Nanobody designs against an arsenate reductase

The target was arsenate reductase from Rhodobacterales: MKIFGLKNCDKCRAAKKALSAESIFDIKKNPIPTSILKEAYEKFGTALLNRNSTTWRALNLSERDQDQLSLMKKYPTLIKRPLIKTDDGRLFSGWNDRLKETIFS

The starting nanobody, numbered sequentially along its chain, was: QVQLVESGGALVQPGGSLRLSCAASGFTVRTYKMRWYRQAPGKEREWVAGMLPRTDATSYEDSVKGRFTISRDDARNTVYLQMNSLKPEDTAVYYCNVKTTPEYWGQGTQVTVSS

This is the structural model for those sequences.
């Protein structure tokens, strides 16, 4: 079980508690593995991009038109949080009751 | 051979309690996602409770939250479902399941809640 996000993110903390995870992988302190980010982008596409972040709002139109995978590598706060990889290899973006039920069922 | 054997199903009155057991062989219950399902007459089999591998993390279908508890005894290689405050709506055949490829199911145990 791996949770990628931030320690001060409410949904990340909720996911950590519900899944009994040991820690949250802090994406600001350490780069998310490229293979995991690429797999997540292939699965979620543009939904992986956090357009509500202050980082996104600070980008100009030219910067926003760049390759989205490259943008998320350059600016980890653009990655929608949490990103969860379960022991069986499934990926999940975000945290809510429906997603929790999907992981447990 | 992977095998799951459920037991503990009975006829009980509303408000009663039962403990179901799922004795497992051919694999270690701690290392896989273990689940309880139930199937009422004429209905589709529905998920009731799940337990993640290697942790005490559990989750429940909304209608059983607070009444049912899934647990695991690693030494006996057995999964339990403690069922309290039973209602007629809980009447079903209860199945134990291990989340593998392919999945394995027990043969089920009948729980009947009736006055």
């Amino acid at each position: 079980m791996k949770i990628f996000g931030l320690k001060n993110c409410d949904k990340c903390r909720a996911a950590k508690k519900a899944l009994s995870a040991e820690s949250i992988f802090d994406i600001k302190k350490n780069p998310i593995p490229t293979s995991i980010l690429k797999e997540a982008y292939e699965k979620f596409g543009t939904a992986l991009l956090n357009r509500n972040s202050t980082t996104w709002r600070a980008l100009n139109l030219s910067e926003r038109d760049q390759d989205q995978l490259s943008l998320m590598k350059k600016y980890p706060t653009l990655i929608k949080r949490p990103l969860i990889k379960t022991d069986d290899g499934r990926l999940f973006s975000g945290w809510n009751d429906r997603l929790k039920e999907t992981i447990f069922s | 051979q992977v095998q799951l054997v459920e037991s503990g199903g009975a006829l009980v009155q509303p408000g009663g309690s039962l403990r179901l057991s799922c004795a497992a062989s051919g694999f270690t219950v701690r290392t896989y996602k273990m689940r309880w399902y139930r199937q009422a007459p004429g209905k589709e089999r529905e998920w009731v409770a799940g337990m993640l591998p290697r942790t005490d993390a559990t989750s429940y279908e909304d209608s059983v939250k607070g009444r049912f508890t899934i647990s695991r005894d690693d030494a006996r290689n057995t999964v339990y479902l403690q069922m309290n405050s039973l209602k007629p709506e809980d009447t079903a055949v209860y199945y134990c399941n291990v989340k593998t490829t392919p999945e394995y199911w027990g043969q089920g145990t009948q729980v009947t809640v009736s006055s």

All structures and binding effects here are a prediction model's best guesses, and none was measured.

The first design was K33L in CDR1. The binder's Lys33 had rested on target Phe104 and hydrogen-bonded to the backbone of Ile103 and Ser105, close to the like-charged Arg90. What K33L produced was tighter predicted binding, making this the best design so far. Leucine gave up those hydrogen bonds but stayed against Phe104, and the binder's Trp47 gained a bond to that residue's backbone. A nonpolar side chain probably suited the aromatic ring better. Charge relief was a less certain explanation, since binder Lys99 now approached Arg90.

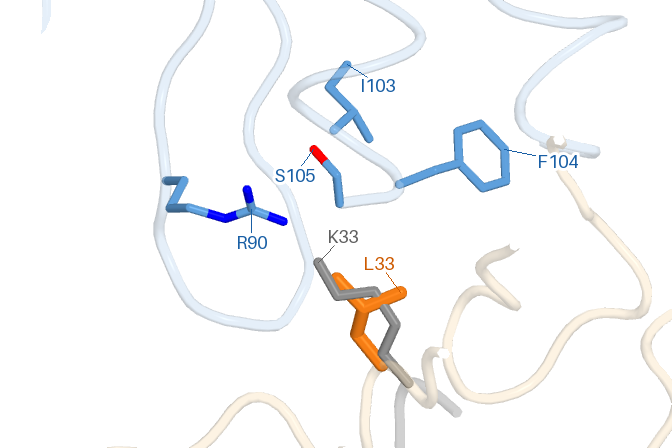
K33L with the old side chain in gray, the new one in orange, and target Arg90, Ile103, Phe104 and Ser105 in blue. In every panel, a dashed line is a polar contact in that particular model; the text counts only contacts that most of the models share.

Next came P53A+S59D in CDR2, where Pro53 had touched target Asp87 and Ser59 had touched Phe104. Predicted binding went up, and both replacements were carried forward. The new residues kept the same partners, while binder Lys99 picked up contact with target Asp88. Removing proline may have relaxed the loop, but neither replacement could be credited alone.

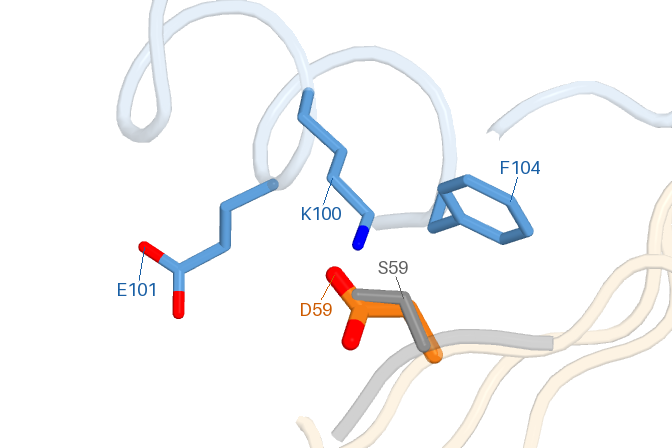
S59D with target Lys100, Glu101 and Phe104.

In R54V+T100L, the binder's Arg54 had formed a salt bridge with target Asp87, and Thr100 in CDR3 had no consistent partner. Per the model, the pair probably lowered affinity, so it was dropped. Val54 still touched Asp87 and Leu100 found no steady contact. Binder Leu52 gained target Ile103, but Trp47 lost Glu101 and Lys99 lost Asp88. The missing salt bridge was a possible cause, though this design could not separate the two replacements.

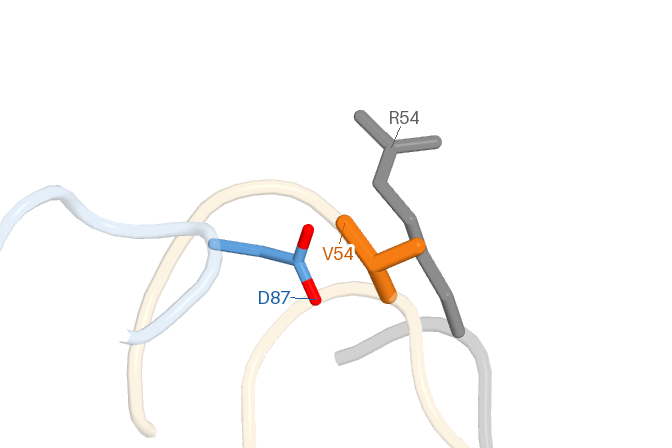
R54V with target Asp87.

R35K changed a CDR1 arginine that had lain against the target's last residue, Ser105, and hydrogen-bonded to its backbone. The result was weaker predicted binding. Lysine kept the contact without the hydrogen bond, and binder Lys99 moved off target Arg90. Positive charge alone was apparently insufficient, and the reach and bonding geometry of arginine's guanidinium group probably mattered.

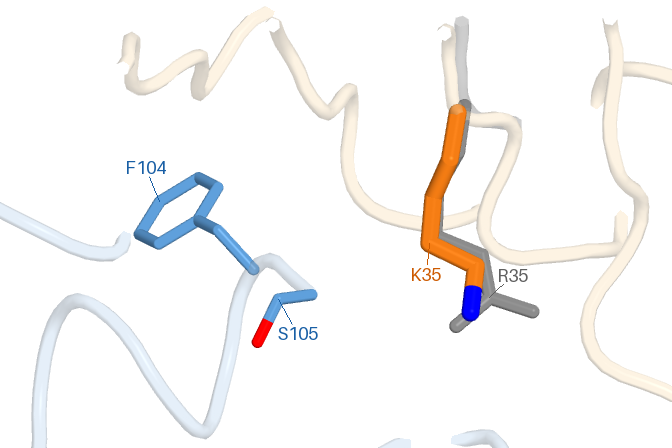
R35K with target Phe104 and Ser105.

G50S added a side chain in CDR2, where Gly50 had only grazed target Phe104. Computed binding fell sharply. The model could no longer place the binder reliably, so there were no new contacts to read. My inference is that glycine left room for the ring that even serine would have crowded.

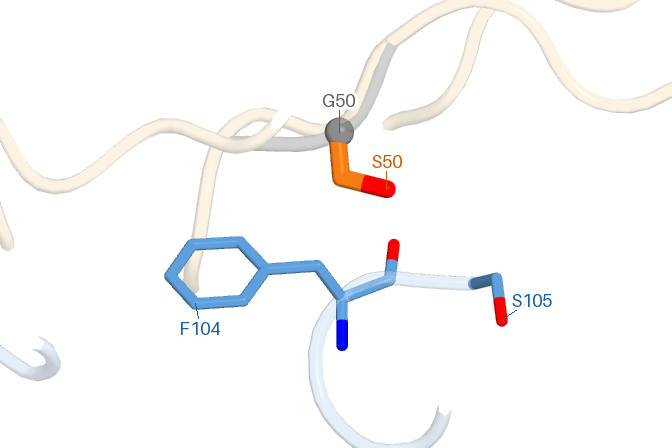
G50S overlaid on the earlier design's pose, with target Phe104 and Ser105.

A57I replaced a CDR2 alanine nestled against target Leu19 and Phe104. According to the model, it probably reduced affinity greatly, and no dependable binding arrangement emerged. Isoleucine matched the greasy surroundings chemically, so its extra bulk was the likelier problem.

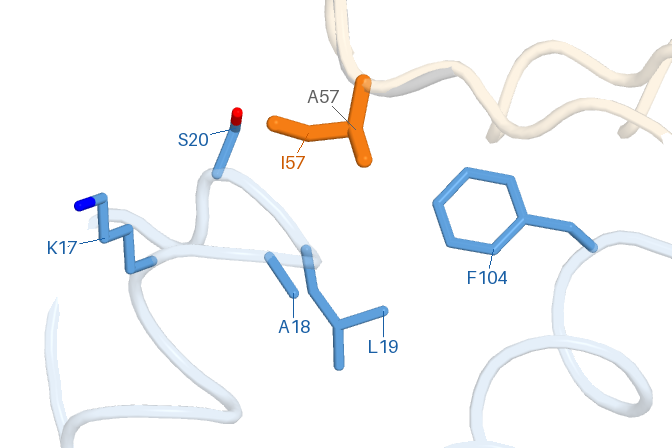
A57I overlaid on the earlier design's pose, with target Ala18, Leu19, Ser20 and Phe104.

L52F altered another binder residue that had leaned on target Leu19 and Phe104. It gave much weaker predicted binding, with the position of the binder left uncertain. A broad, rigid ring may have been unable to fit where leucine's branched tip had sat.

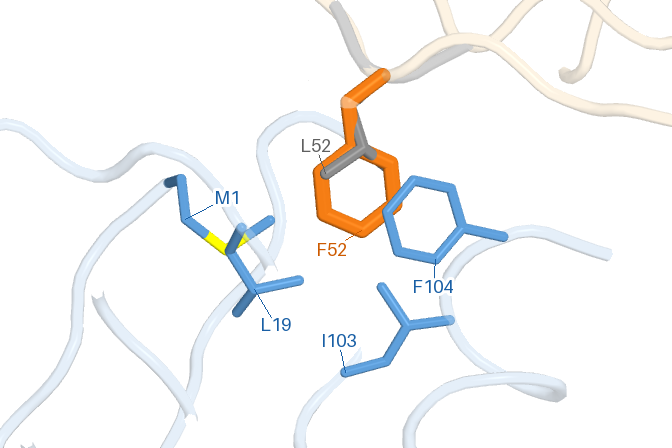
L52F overlaid on the earlier design's pose, with target Met1, Leu19, Ile103 and Phe104.

R35H+L52T changed both the arginine bonded to target Ser105 and the leucine touching Leu19 and Phe104. The predicted direction was steeply downward, and the model settled on no convincing complex. Histidine may have fallen short of Ser105, and the smaller, more polar threonine may have covered the hydrophobic patch poorly. Either could have been responsible.

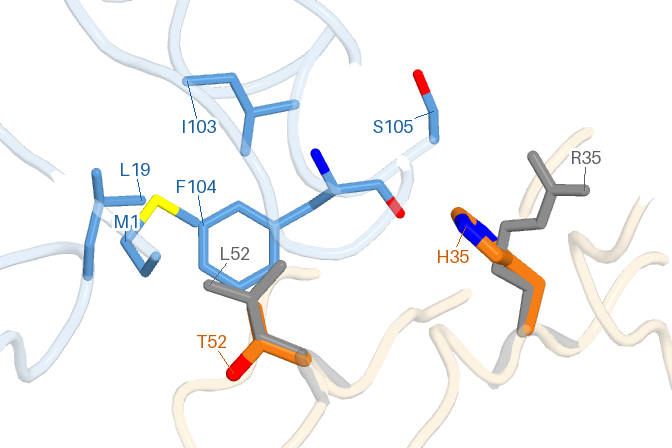
R35H+L52T overlaid on the earlier design's pose, with target Leu19, Ile103, Phe104 and Ser105.

In T55P+A57W, the binder's Thr55 had brushed target Leu19 and Ser20, while Ala57 had sat against Leu19 and Phe104. Per the model, affinity probably dropped a long way, and the docking became unreliable. Tryptophan fitted the idea that position 57 had little spare room, although proline could also have distorted the loop.

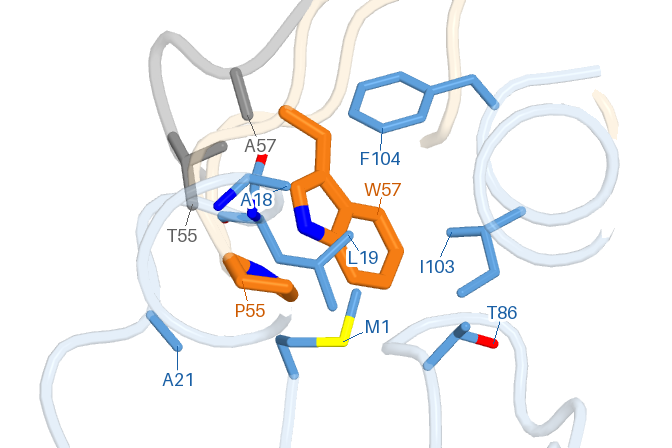
T55P+A57W overlaid on the earlier design's pose, with target Met1, Leu19, Ile103 and Phe104.

A57L+T58S paired another replacement of that alanine with one at Thr58, which had only skimmed target Phe104. What came out was far weaker predicted binding, this time with readable contacts. Leu57 kept Leu19 and Phe104 and reached Ser20, while Ser58 stayed marginal. However, binder Leu52 traded Leu19 for Ile103, Ala53 lost Asp87, and Lys99 lost Asp88. The larger residue may have displaced its neighbors, though a contribution from T58S could not be excluded.

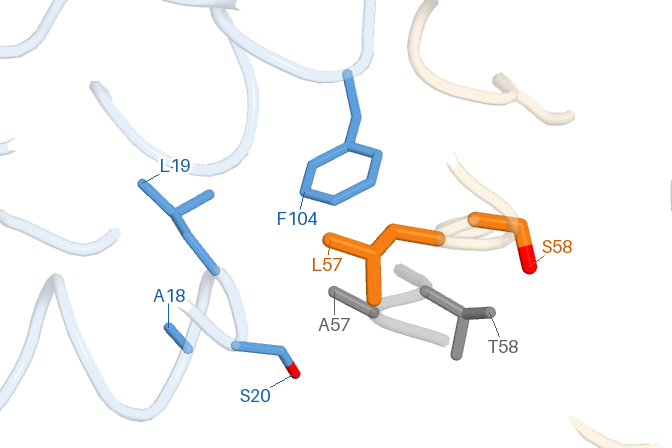
A57L+T58S with target Ala18, Leu19, Ser20 and Phe104.

R54V+D56G again replaced the arginine paired with target Asp87, now together with the binder's Asp56, which had no lasting target contact. Predicted binding rose, and this became the best design so far. Val54 touched Asp87, Gly56 remained free of the target, and the gains and losses seen with R54V+T100L recurred. In addition, binder Thr55 hydrogen-bonded to the backbone of target Leu19. Glycine may have let the loop turn into that position. The salt bridge was evidently dispensable here, and the opposite outcomes of the two R54V designs pointed to the accompanying replacements.

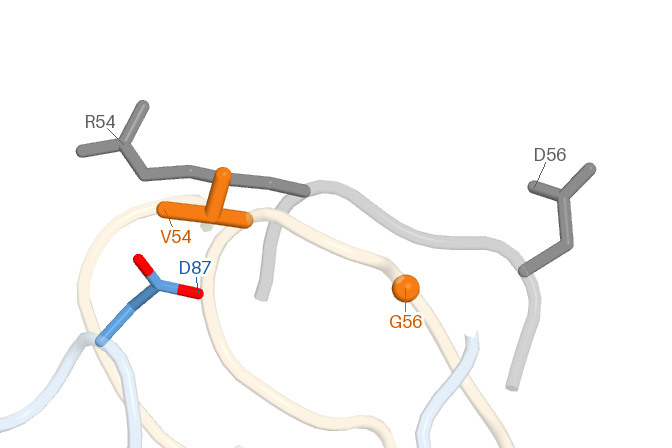
R54V+D56G with target Asp87.

L33T+A53P changed the leucine on target Phe104 and the alanine on Asp87. The model suggested that this lowered affinity, so neither was kept. Thr33 left Phe104 and hydrogen-bonded to target Asp88 and Arg90, Pro53 touched Asp87 and Asp88, and binder Lys99 came near Arg90's positive charge again. The new polar bonds may not have repaid the lost hydrophobic contact, or the proline may have carried the cost.

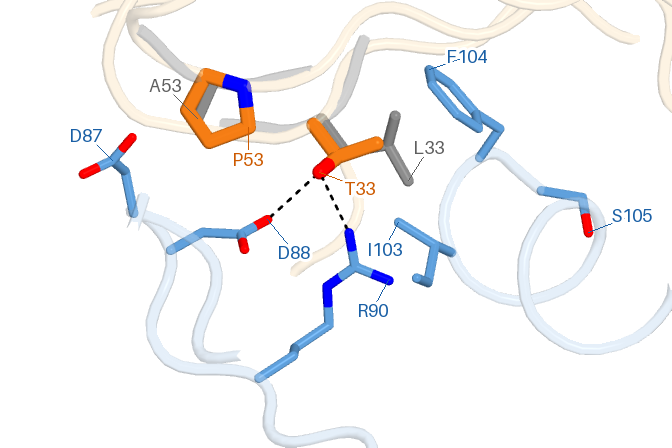
L33T+A53P with target Asp87, Asp88, Arg90 and Phe104.

In L33K+K99R, Leu33 had been against target Phe104, and Lys99 in CDR3 had been against Arg90. The outcome was looser predicted binding. Lys33 recovered its backbone bonds to Ile103 and Ser105, along with its closeness to Arg90, and Arg99 had no stable partner. Binder Trp47 lost its hydrogen bond, and Leu52 lost target Leu19. This agreed with the first design's preference for leucine, although K99R may have contributed.

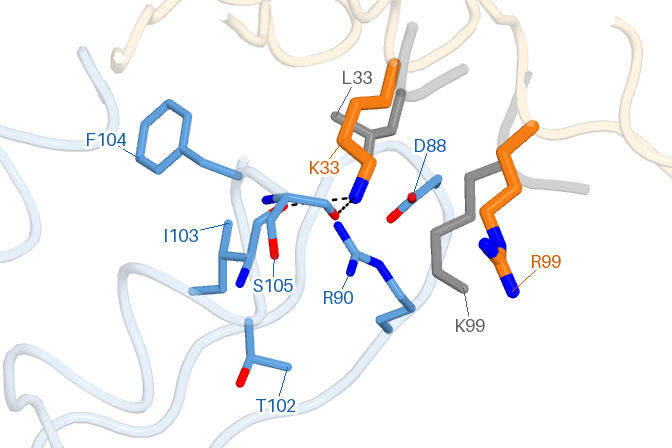
L33K+K99R with target Arg90, Ile103, Phe104 and Ser105.

R35P+D59S replaced the arginine bonded to target Ser105 and the aspartate lying on Phe104. Computed binding went down substantially. Pro35 lost Ser105 and made only glancing contact with Phe104, Ser59 kept its contact with Phe104, and binder Lys99 left Arg90. Losing the arginine was a plausible cause given R35K, and proline could have disturbed the strand, but the share due to D59S was unknown.

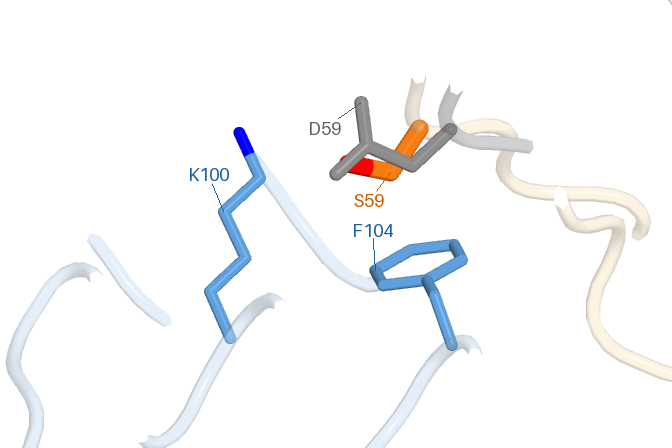
D59S with target Lys100 and Phe104.

T58I+D59V changed neighboring binder residues, with Thr58 at the fringe of target Phe104 and Asp59 directly against it. Per the model, the pair probably cost a great deal of affinity, and no trustworthy complex was found. Extra hydrophobicity near the ring was not enough, and without new contacts the reason stayed unclear.

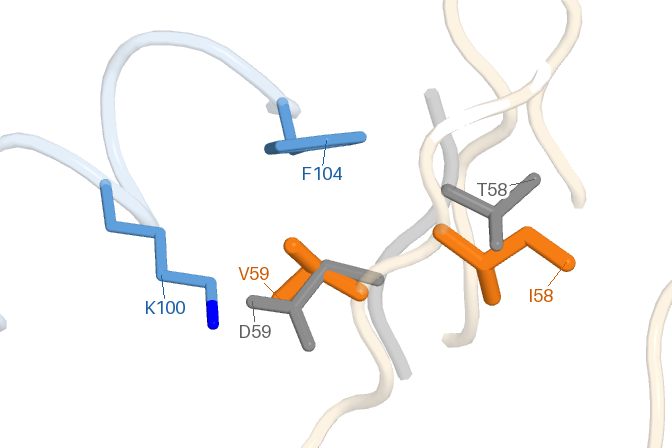
T58I+D59V with target Lys100 and Phe104.

A53P+G56D restored two starting residues, at the alanine touching target Asp87 and the glycine with no regular partner. It produced much weaker predicted binding. Pro53 touched Asp87 and Asp88, and Asp56 still made no steady contact. The contacts did not explain so large a loss, but both replacements restricted the backbone, so I suspect the shape of the loop.

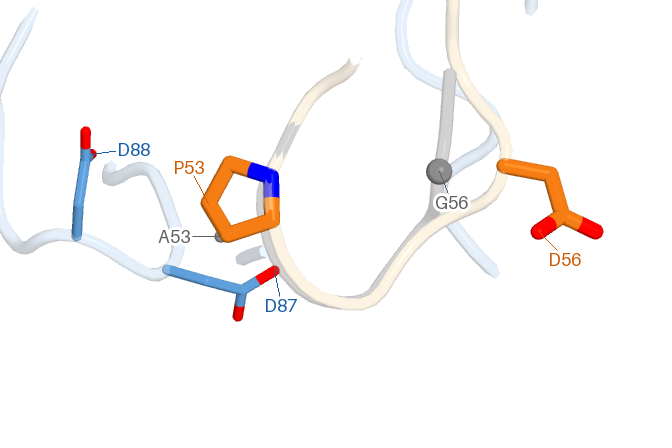
A53P+G56D with target Asp87 and Asp88.

A53K+T58F replaced the alanine beside target Asp87 and the threonine at the edge of Phe104. Predicted binding fell steeply, and the binder could not be positioned with confidence. Lysine might have complemented the target's acidic loop, but either of the larger side chains could have crowded the interface.

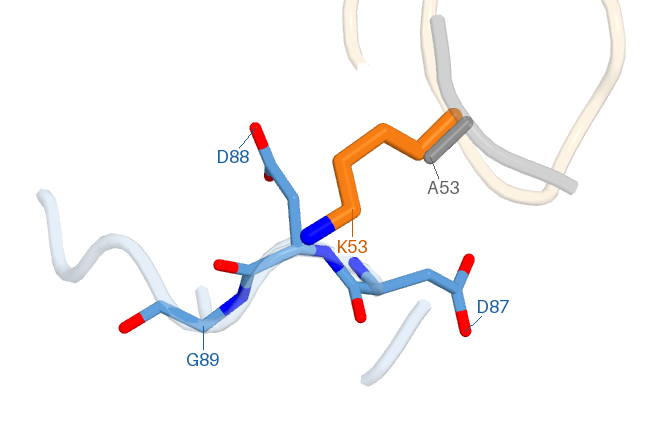
A53K overlaid on the earlier design's pose, with target Asp87, Asp88 and Gly89.

The best design overall carried K33L+P53A+R54V+D56G+S59D. Its predicted binding was far better than that of the start, and its interface was modelled with confidence.

Its sequence was: QVQLVESGGALVQPGGSLRLSCAASGFTVRTYLMRWYRQAPGKEREWVAGMLAVTGATDYEDSVKGRFTISRDDARNTVYLQMNSLKPEDTAVYYCNVKTTPEYWGQGTQVTVSS

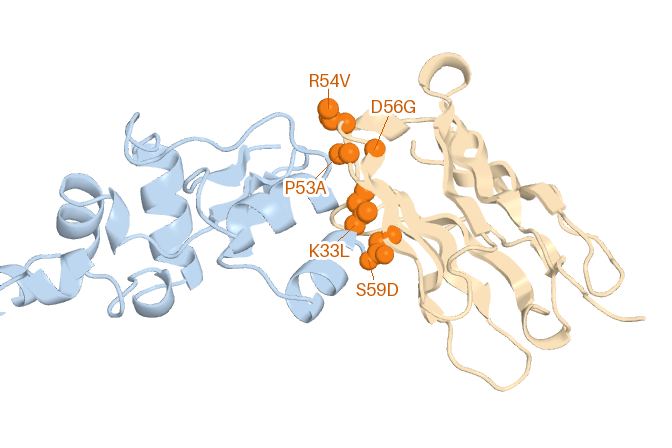
The final complex with the target in pale blue, the binder in pale orange, and side chains that differ from the start as orange spheres.

The predictions favored a close fit around target Phe104 and the nearby Leu19 and Ile103. On the binder, that meant medium aliphatic side chains at Leu33 and Leu52, the aromatic framework residue Trp47, and very small residues at Gly50 and Ala57. Asp59 also lay against Phe104, though its benefit was never isolated. Hydrogen bonds to the target's backbone surrounded this patch, from Arg35 to Ser105, Trp47 to Phe104 and Thr55 to Leu19. Toward the target's Asp87, the favored combination was compact Ala53 and Val54 with flexible Gly56 in the same loop, while Lys99 rested on target Arg90.

The predictions argued against enlarging positions 50 or 57, putting phenylalanine at 52, returning lysine to 33, or replacing Arg35, even with lysine. Designs that introduced proline or changed Thr58 also lost ground, though always with a second replacement present. In these models, preserving a snug fit to the target's hydrophobic patch appeared to matter more than adding bulk or polar contacts.